# Side-chain substitutions in an antibody against Flavobacterium topoisomerase IV

The target was DNA topoisomerase IV from Flavobacterium, possibly just one domain of it. The site spanned several strands and loops, mixing aromatic, aliphatic and charged side chains.

Target sequence: MKNISSFILMLLFISCAKSQSIDCKKVHIGNFELNSKVSGKTKIVRTEKYQFETNEFMNVKSRYDIVWIDDCHYELRNRKLLSGTDKYNGEPTDIFKIEIVKIEGSKIFVKTSANFAKEVYDGEIDIVK

The binder was an antibody Fv, with each chain numbered sequentially. Its residues are marked HC (heavy chain) or LC (light chain); unmarked residues belong to the target.

Starting design: VH: EVQLQQSGAELVRPGSSVKISCKGSGYTFTSYIMNWVKQRPGQGLEWIGQIVPASDITNYNGKFKGKATLTADKSSSTAYMQLSSLTSEDSAVYFCASLNFDLFTFKLFWGQGTSVTVSS VL: DIVLTQSPASLTVSLGQRATISCRASESVYDQGIDYLHWYQQKPGQPPKLLIYRASKLDSGIPARFSGSGSRTDFTLTINPVEADDVATYYCQQNINPKWTFGGGTKLEIK

Co-folded model of the target and the binder:
Amino acid sequence: MKNISSFILMLLFISCAKSQSIDCKKVHIGNFELNSKVSGKTKIVRTEKYQFETNEFMNVKSRYDIVWIDDCHYELRNRKLLSGTDKYNGEPTDIFKIEIVKIEGSKIFVKTSANFAKEVYDGEIDIVK
Amino acid sequence: EVQLQQSGAELVRPGSSVKISCKGSGYTFTSYIMNWVKQRPGQGLEWIGQIVPASDITNYNGKFKGKATLTADKSSSTAYMQLSSLTSEDSAVYFCASLNFDLFTFKLFWGQGTSVTVSS
Amino acid sequence: DIVLTQSPASLTVSLGQRATISCRASESVYDQGIDYLHWYQQKPGQPPKLLIYRASKLDSGIPARFSGSGSRTDFTLTINPVEADDVATYYCQQNINPKWTFGGGTKLEIK
Repeated sequence: MKNISSFILMLLFISCAKSQSIDCKKVHIGNFELNSKVSGKTKIVRTEKYQFETNEFMNVKSRYDIVWIDDCHYELRNRKLLSGTDKYNGEPTDIFKIEIVKIEGSKIFVKTSANFAKEVYDGEIDIVK
Repeated sequence: EVQLQQSGAELVRPGSSVKISCKGSGYTFTSYIMNWVKQRPGQGLEWIGQIVPASDITNYNGKFKGKATLTADKSSSTAYMQLSSLTSEDSAVYFCASLNFDLFTFKLFWGQGTSVTVSS
Repeated sequence: DIVLTQSPASLTVSLGQRATISCRASESVYDQGIDYLHWYQQKPGQPPKLLIYRASKLDSGIPARFSGSGSRTDFTLTINPVEADDVATYYCQQNINPKWTFGGGTKLEIK
């Protein structure tokens, strides 16, 4: 039985090493854009409680509740369709989970996952003035 | 149960036009992008274009600009393709295909195909 | 337009063996963690049937003997083991930017 103490200490250091080298609070509120090679541009307005999304390609406006788990991790929950002729094709319990991994200039690099899928996708969000 | 039901076979004369339909049921028509695909006898698959029913935005294969016109009627969940100035090169089976754009899911439905025969 | 080049154009294998089909894209079909490359099976008189989406993901109801691999410009469909029901033509297709193109097809036959 080798290094159980060392392994436990490494896990504790990993937990403590969650300190913020990224100033993620700068993007908790503001205007952003997502660009998809399939569905075009989504304009994002983020407030303390909500993320509002507009996509002209799909002719949809929606709102999510936004919940910050910590400075660099947020969840989008409870999507509501605000305009358009379409209903969301997910479940009311769907949660999208976003990890901010880097902020460079006007670009936010993220990892996106969901509570109903195994996949994790890389993404880029543009900060708009 | 999802279905894309296409209109029936067409026998048409050169120089005329034809309009074929693709009616969707069992899914949310406006959450998907409707594509059209051509297949000549014994040949491969060729994309004609797409329409987004929610916004009426279209994208065409440049080869089919001026040949094909895509429209959609949201109230009837039906997409249409009009082919104009028909020649023997337009004799083919035409498929509709509806694809969602969701990050975490991939749903694709195909119509049964519509045969168009242009005879002199 | 992104050109998809499939090889071989036709392929003959024995039952129970492995079949491998290649698709090369003239430009990358990768964006933000997704390869927009898909594989279809088509039998005469039928519409195409989706097998693999986003390079490697098995569509619902498709047997696990179908698999896909590759990224960006180079992709492979593998059928292992080949069964009699697999006699068909196979196509790759991409939908980035979001125009579609198809590969030229690969006809699979059994010895």

All structures and binding outcomes here were computed, not measured. Each variant was compared with the working design, the best one up to that point.

## 1. HC F104Y

HC F104, in CDR-H3, lay against F96, T112, S113, A114, F116, A117 and Y121. If it became tyrosine, the binder was predicted to bind less well. The new ring lost T112 and S113, and LC Q32 stopped packing against E124. This largely nonpolar surface probably accommodated the hydroxyl poorly.

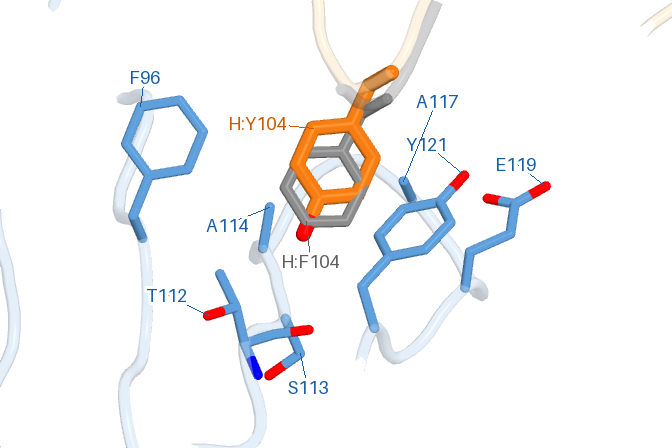
HC F104Y near F96, A114 and Y121, with the old side chain gray, the new one orange and target residues blue. Each close-up shows one of several predicted models, with close polar atoms joined by dashes; a bond that most other predictions lack is treated as absent in the text.

## 2. LC D31E

LC D31, in CDR-L1, rested against K37. The model suggested that glutamate left affinity lower than before. Contact with K37 persisted, but hydrogen bonds disappeared from LC Q32 to the N35 and E124 backbones, and between the LC N97 and K37 backbones. With charge unchanged, the extra length may have displaced these neighbors.

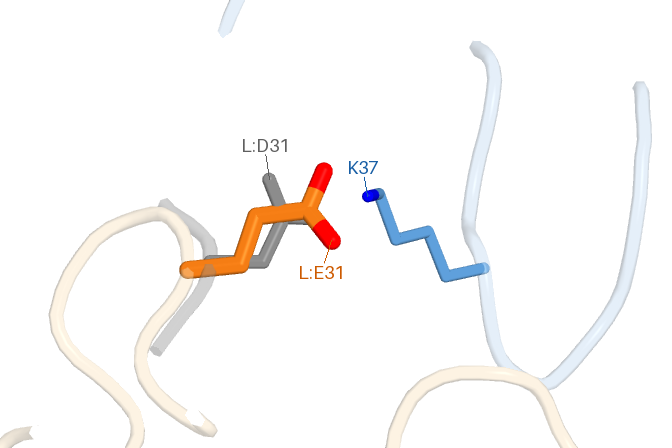
LC D31E beside K37.

## 3. HC L103V and HC F104I

HC L103 packed against Y121, beside HC F104 in its aromatic surroundings. Shrinking both to β-branched residues greatly weakened predicted binding. The valine only grazed Y121, and the isoleucine retained just F96, F116 and Y121, although HC S31 gained a hydrogen bond to the K87 backbone. Lost packing was the likely cost, but the two effects could not be separated.

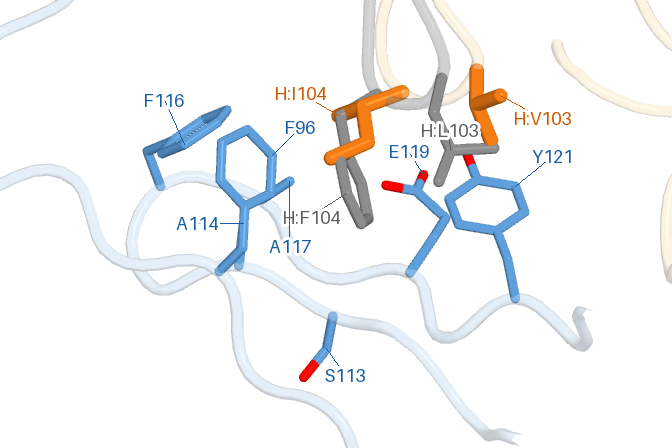
HC L103V and HC F104I near F96, F116 and Y121.

## 4. HC F104E

This substitution put a carboxylate where the ring had met F96, F116 and Y121. Against the working design, the variant was predicted to bind far worse. The glutamate merely brushed E119 and Y121, HC L103 left Y121, and LC Q32 lost its bond to N35. Burying a charge among nonpolar groups is costly, which probably kept it out.

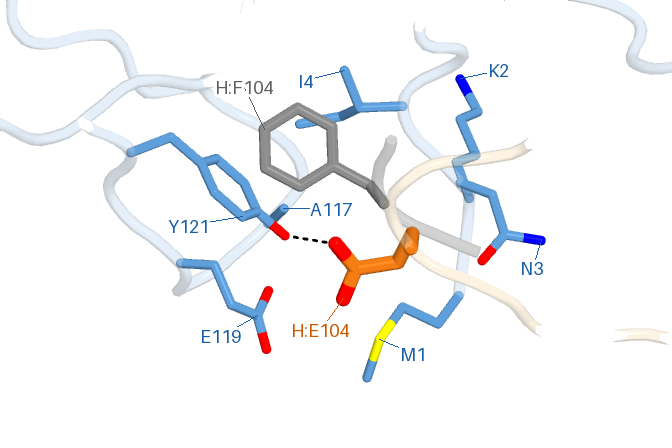
HC F104E with A117, E119, Y121 and target residues M1 to I4.

## 5. LC K57N

LC K57, in CDR-L2, formed a salt bridge with E119. In essence, asparagine left predicted binding about as it was. It hardly reached E119, so the bridge apparently contributed little, as is common when water competes for both charges. The working design kept lysine.

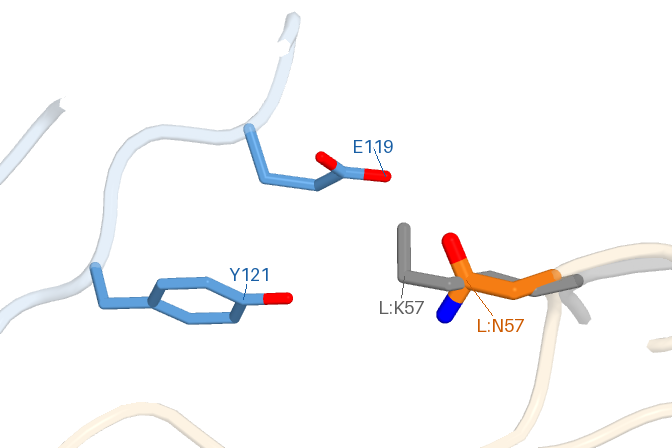
LC K57N near E119 and Y121.

## 6. HC F104N

Here a small amide replaced the ring that spanned F96, A114 and Y121. If this substitution was made, much poorer binding was expected. In an altered pose, the asparagine touched I4 instead, and LC Q32 lost its bond to N35. Even without a charge, a polar group seemed unable to hold the ring's place.

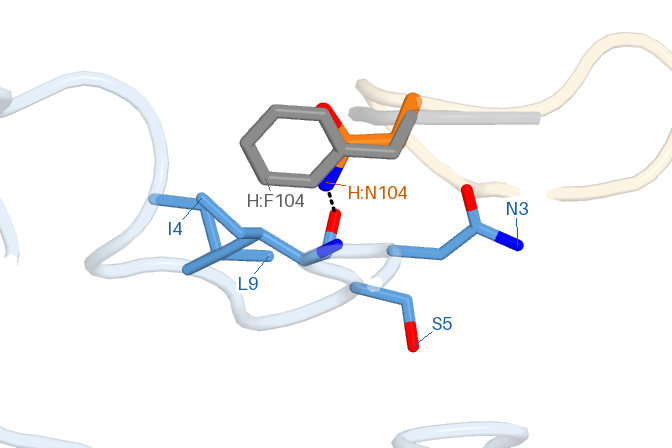
HC F104N near N3, I4, S5 and L9, with the old binder superposed on the new pose.

## 7. HC N59W

HC N59, in CDR-H2, made only glancing contact with F57. The model indicated that tryptophan lowered affinity. The indole did pack against F57, and the contacts offered no explanation for the decline.

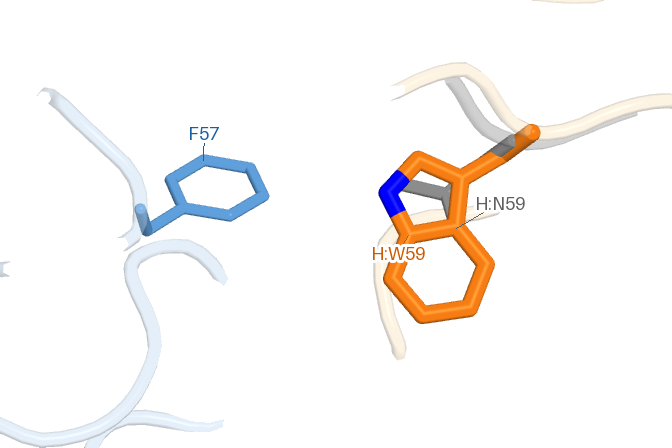
HC N59W beside F57.

## 8. HC S31K and HC I57W

HC S31 hydrogen-bonded to D86, while HC I57 leaned on F57. Together, the substitutions weakened computed binding. The lysine formed a salt bridge with D86 and a hydrogen bond to the Y88 backbone, and the tryptophan stayed on F57. HC T28 and HC L103 also gained packing, against Y88 and T112 respectively. However, the lysine approached the similarly charged R79. Repulsion there, or the tryptophan's bulk, may have outweighed the gains.

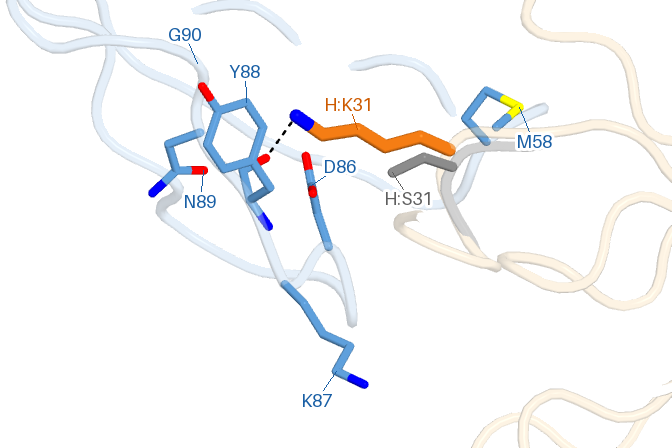
HC S31K near D86, K87 and Y88.

## 9. HC F104L

Leucine replaced the ring that reached from F96 across T112 to A117 and Y121. Relative to the working design, predicted binding was far worse. Only F96, F116 and Y121 remained in contact, and HC L103 lost Y121. Hydrophobicity alone appeared insufficient without the breadth of a flat ring.

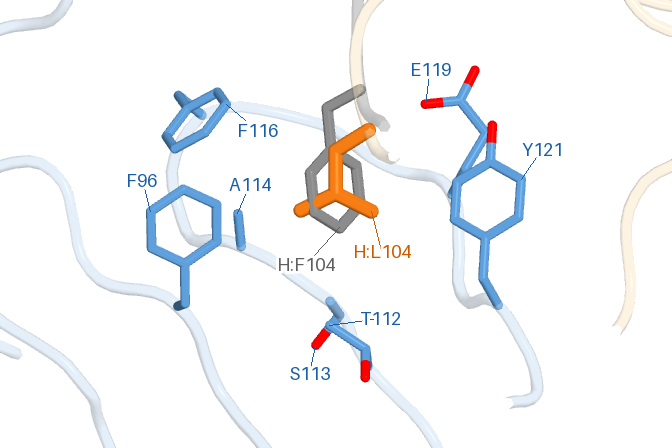
HC F104L near F96, T112, F116 and Y121.

## 10. HC I33V

HC I33, in CDR-H1, packed against F57 and M58. The effect of trimming it to valine was to boost predicted binding. The valine kept F57 but released M58, and HC F101 exchanged M58 for V38. HC L103 reached T112, and HC S31 bonded to the K87 backbone. Removing a methyl group may have let the loops settle more comfortably. This variant became the working design.

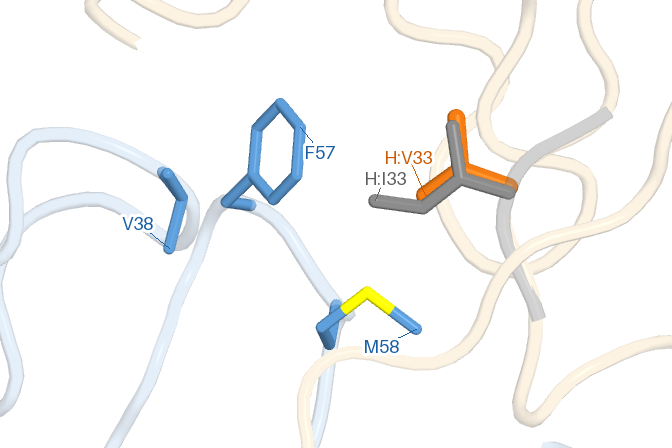
HC I33V near V38, F57 and M58.

## 11. HC V52M and LC I34V

HC V52 touched F57 and M58, and LC I34 touched Y121. If both were replaced, the binder was expected to bind more weakly. Both new residues kept those partners, while HC S55 gained F57 and HC F101 regained M58. But HC V33 lost F57, HC L103 lost T112, and HC S31 lost its K87 bond. The pair seemed to undo the preceding rearrangement, though neither was tried alone.

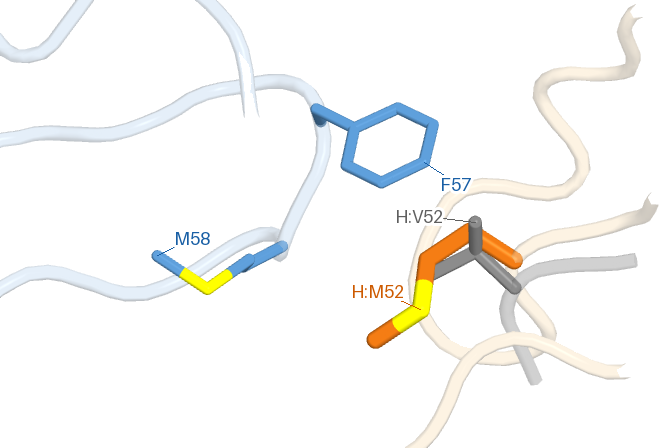
HC V52M beside F57 and M58.

## 12. HC T28N and LC G33R

HC T28 scarcely met K87, and LC G33 shared a backbone hydrogen bond with D122. The model put affinity much lower with both substitutions. The asparagine bonded to the T85 backbone. The arginine bonded to the V120 backbone, packed against Y121 and formed a salt bridge with D122, but the glycine's backbone bond was gone. HC S31, L103 and F104 also lost contacts with K87, T112 and E119, respectively. Losing glycine's flexibility may have strained CDR-L1, although the asparagine could have contributed.

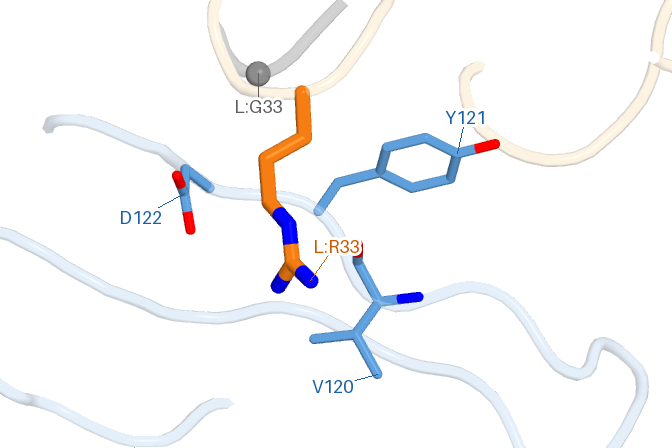
LC G33R near V120, Y121 and D122.

## 13. HC T28D and LC Q32Y

HC T28 lay at the fringe of K87, while LC Q32 hydrogen-bonded to the N35 and E124 backbones. This pair sharply weakened modelled binding. The aspartate touched T85, and the tyrosine engaged E124 without bonding to either backbone. HC V33 also lost F57, and LC R54 lost a hydrogen bond to Y121. Glutamine's amide probably bridged the strands better, but its role was not isolated.

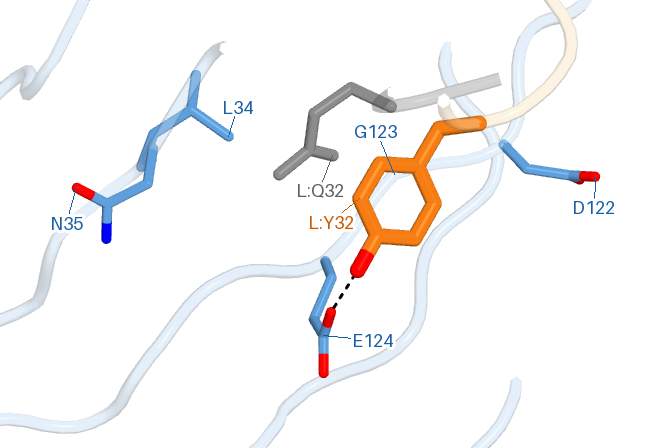
LC Q32Y near N35, G123 and E124.

## 14. LC Y36L

LC Y36 packed against V38. Compared with the working design, the leucine variant was predicted to bind worse. It still touched V38, but HC F101 returned to M58, while HC S31, V33 and F104 lost contacts with K87, F57 and E119, respectively. A flat ring here may have helped position the neighboring loops.

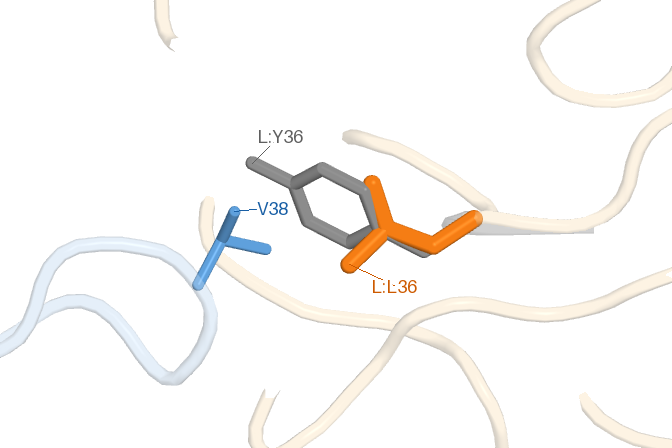
LC Y36L beside V38.

## 15. HC F101D and LC Y36H

HC F101 packed against V38 and S39, and LC Y36 against V38. What the pair did was strengthen predicted binding. Both new residues touched V38, while contact with S39 lapsed and HC F104 lost E119. The contacts did not account for the gain. Smaller side chains may have eased crowding, with histidine preserving a flat ring, but neither could be credited alone. Both were carried forward.

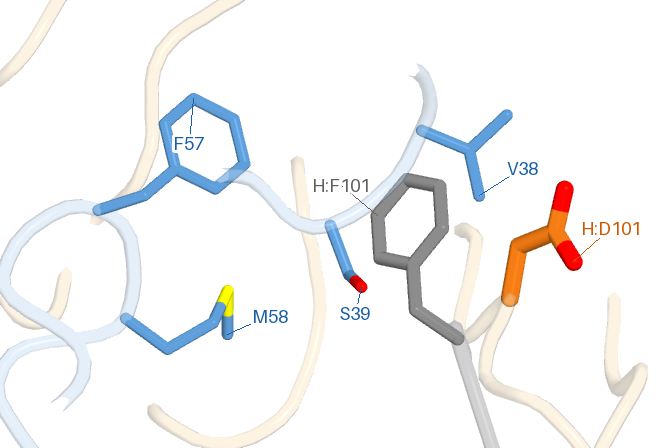
HC F101D near V38, S39, F57 and M58.

## What the target wants from a binder

The best design combined HC I33V, HC F101D and LC Y36H. It was predicted to bind far better than the starting design, with a confidently modelled interface.

Final design: VH: EVQLQQSGAELVRPGSSVKISCKGSGYTFTSYVMNWVKQRPGQGLEWIGQIVPASDITNYNGKFKGKATLTADKSSSTAYMQLSSLTSEDSAVYFCASLNDDLFTFKLFWGQGTSVTVSS VL: DIVLTQSPASLTVSLGQRATISCRASESVYDQGIDHLHWYQQKPGQPPKLLIYRASKLDSGIPARFSGSGSRTDFTLTINPVEADDVATYYCQQNINPKWTFGGGTKLEIK

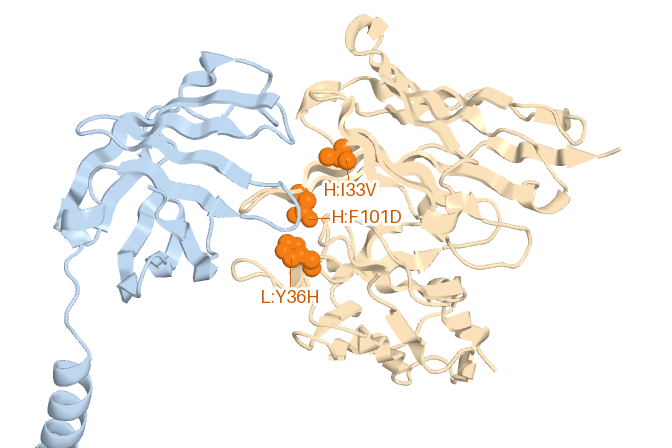
The final complex, with the target pale blue, the binder pale orange and the side chains that differ from the start as orange spheres.

The predictions favored phenylalanine at HC 104 above all, spread across F96, T112, A114, F116 and Y121, with HC L103 and LC I34 also on Y121. Tyrosine was poorer there, and aliphatic, polar or charged replacements were far poorer.

Around F57 and M58, they favored compact aliphatic residues: valine at HC 33 and 52, and isoleucine at HC 57. Variants carrying tryptophan or methionine in this region fared worse. At V38, they preferred aspartate at HC 101 paired with histidine at LC 36, and disfavored leucine at LC 36.

They also favored keeping LC D31, Q32 and G33, which, with LC N97, bonded to the target backbone at N35, K37, D122 and E124. Lengthening these CDR-L1 residues was best avoided. Salt bridges were a poor guide to predicted affinity: the one to E119 was dispensable, and new ones to D86 or D122 did not rescue their variants.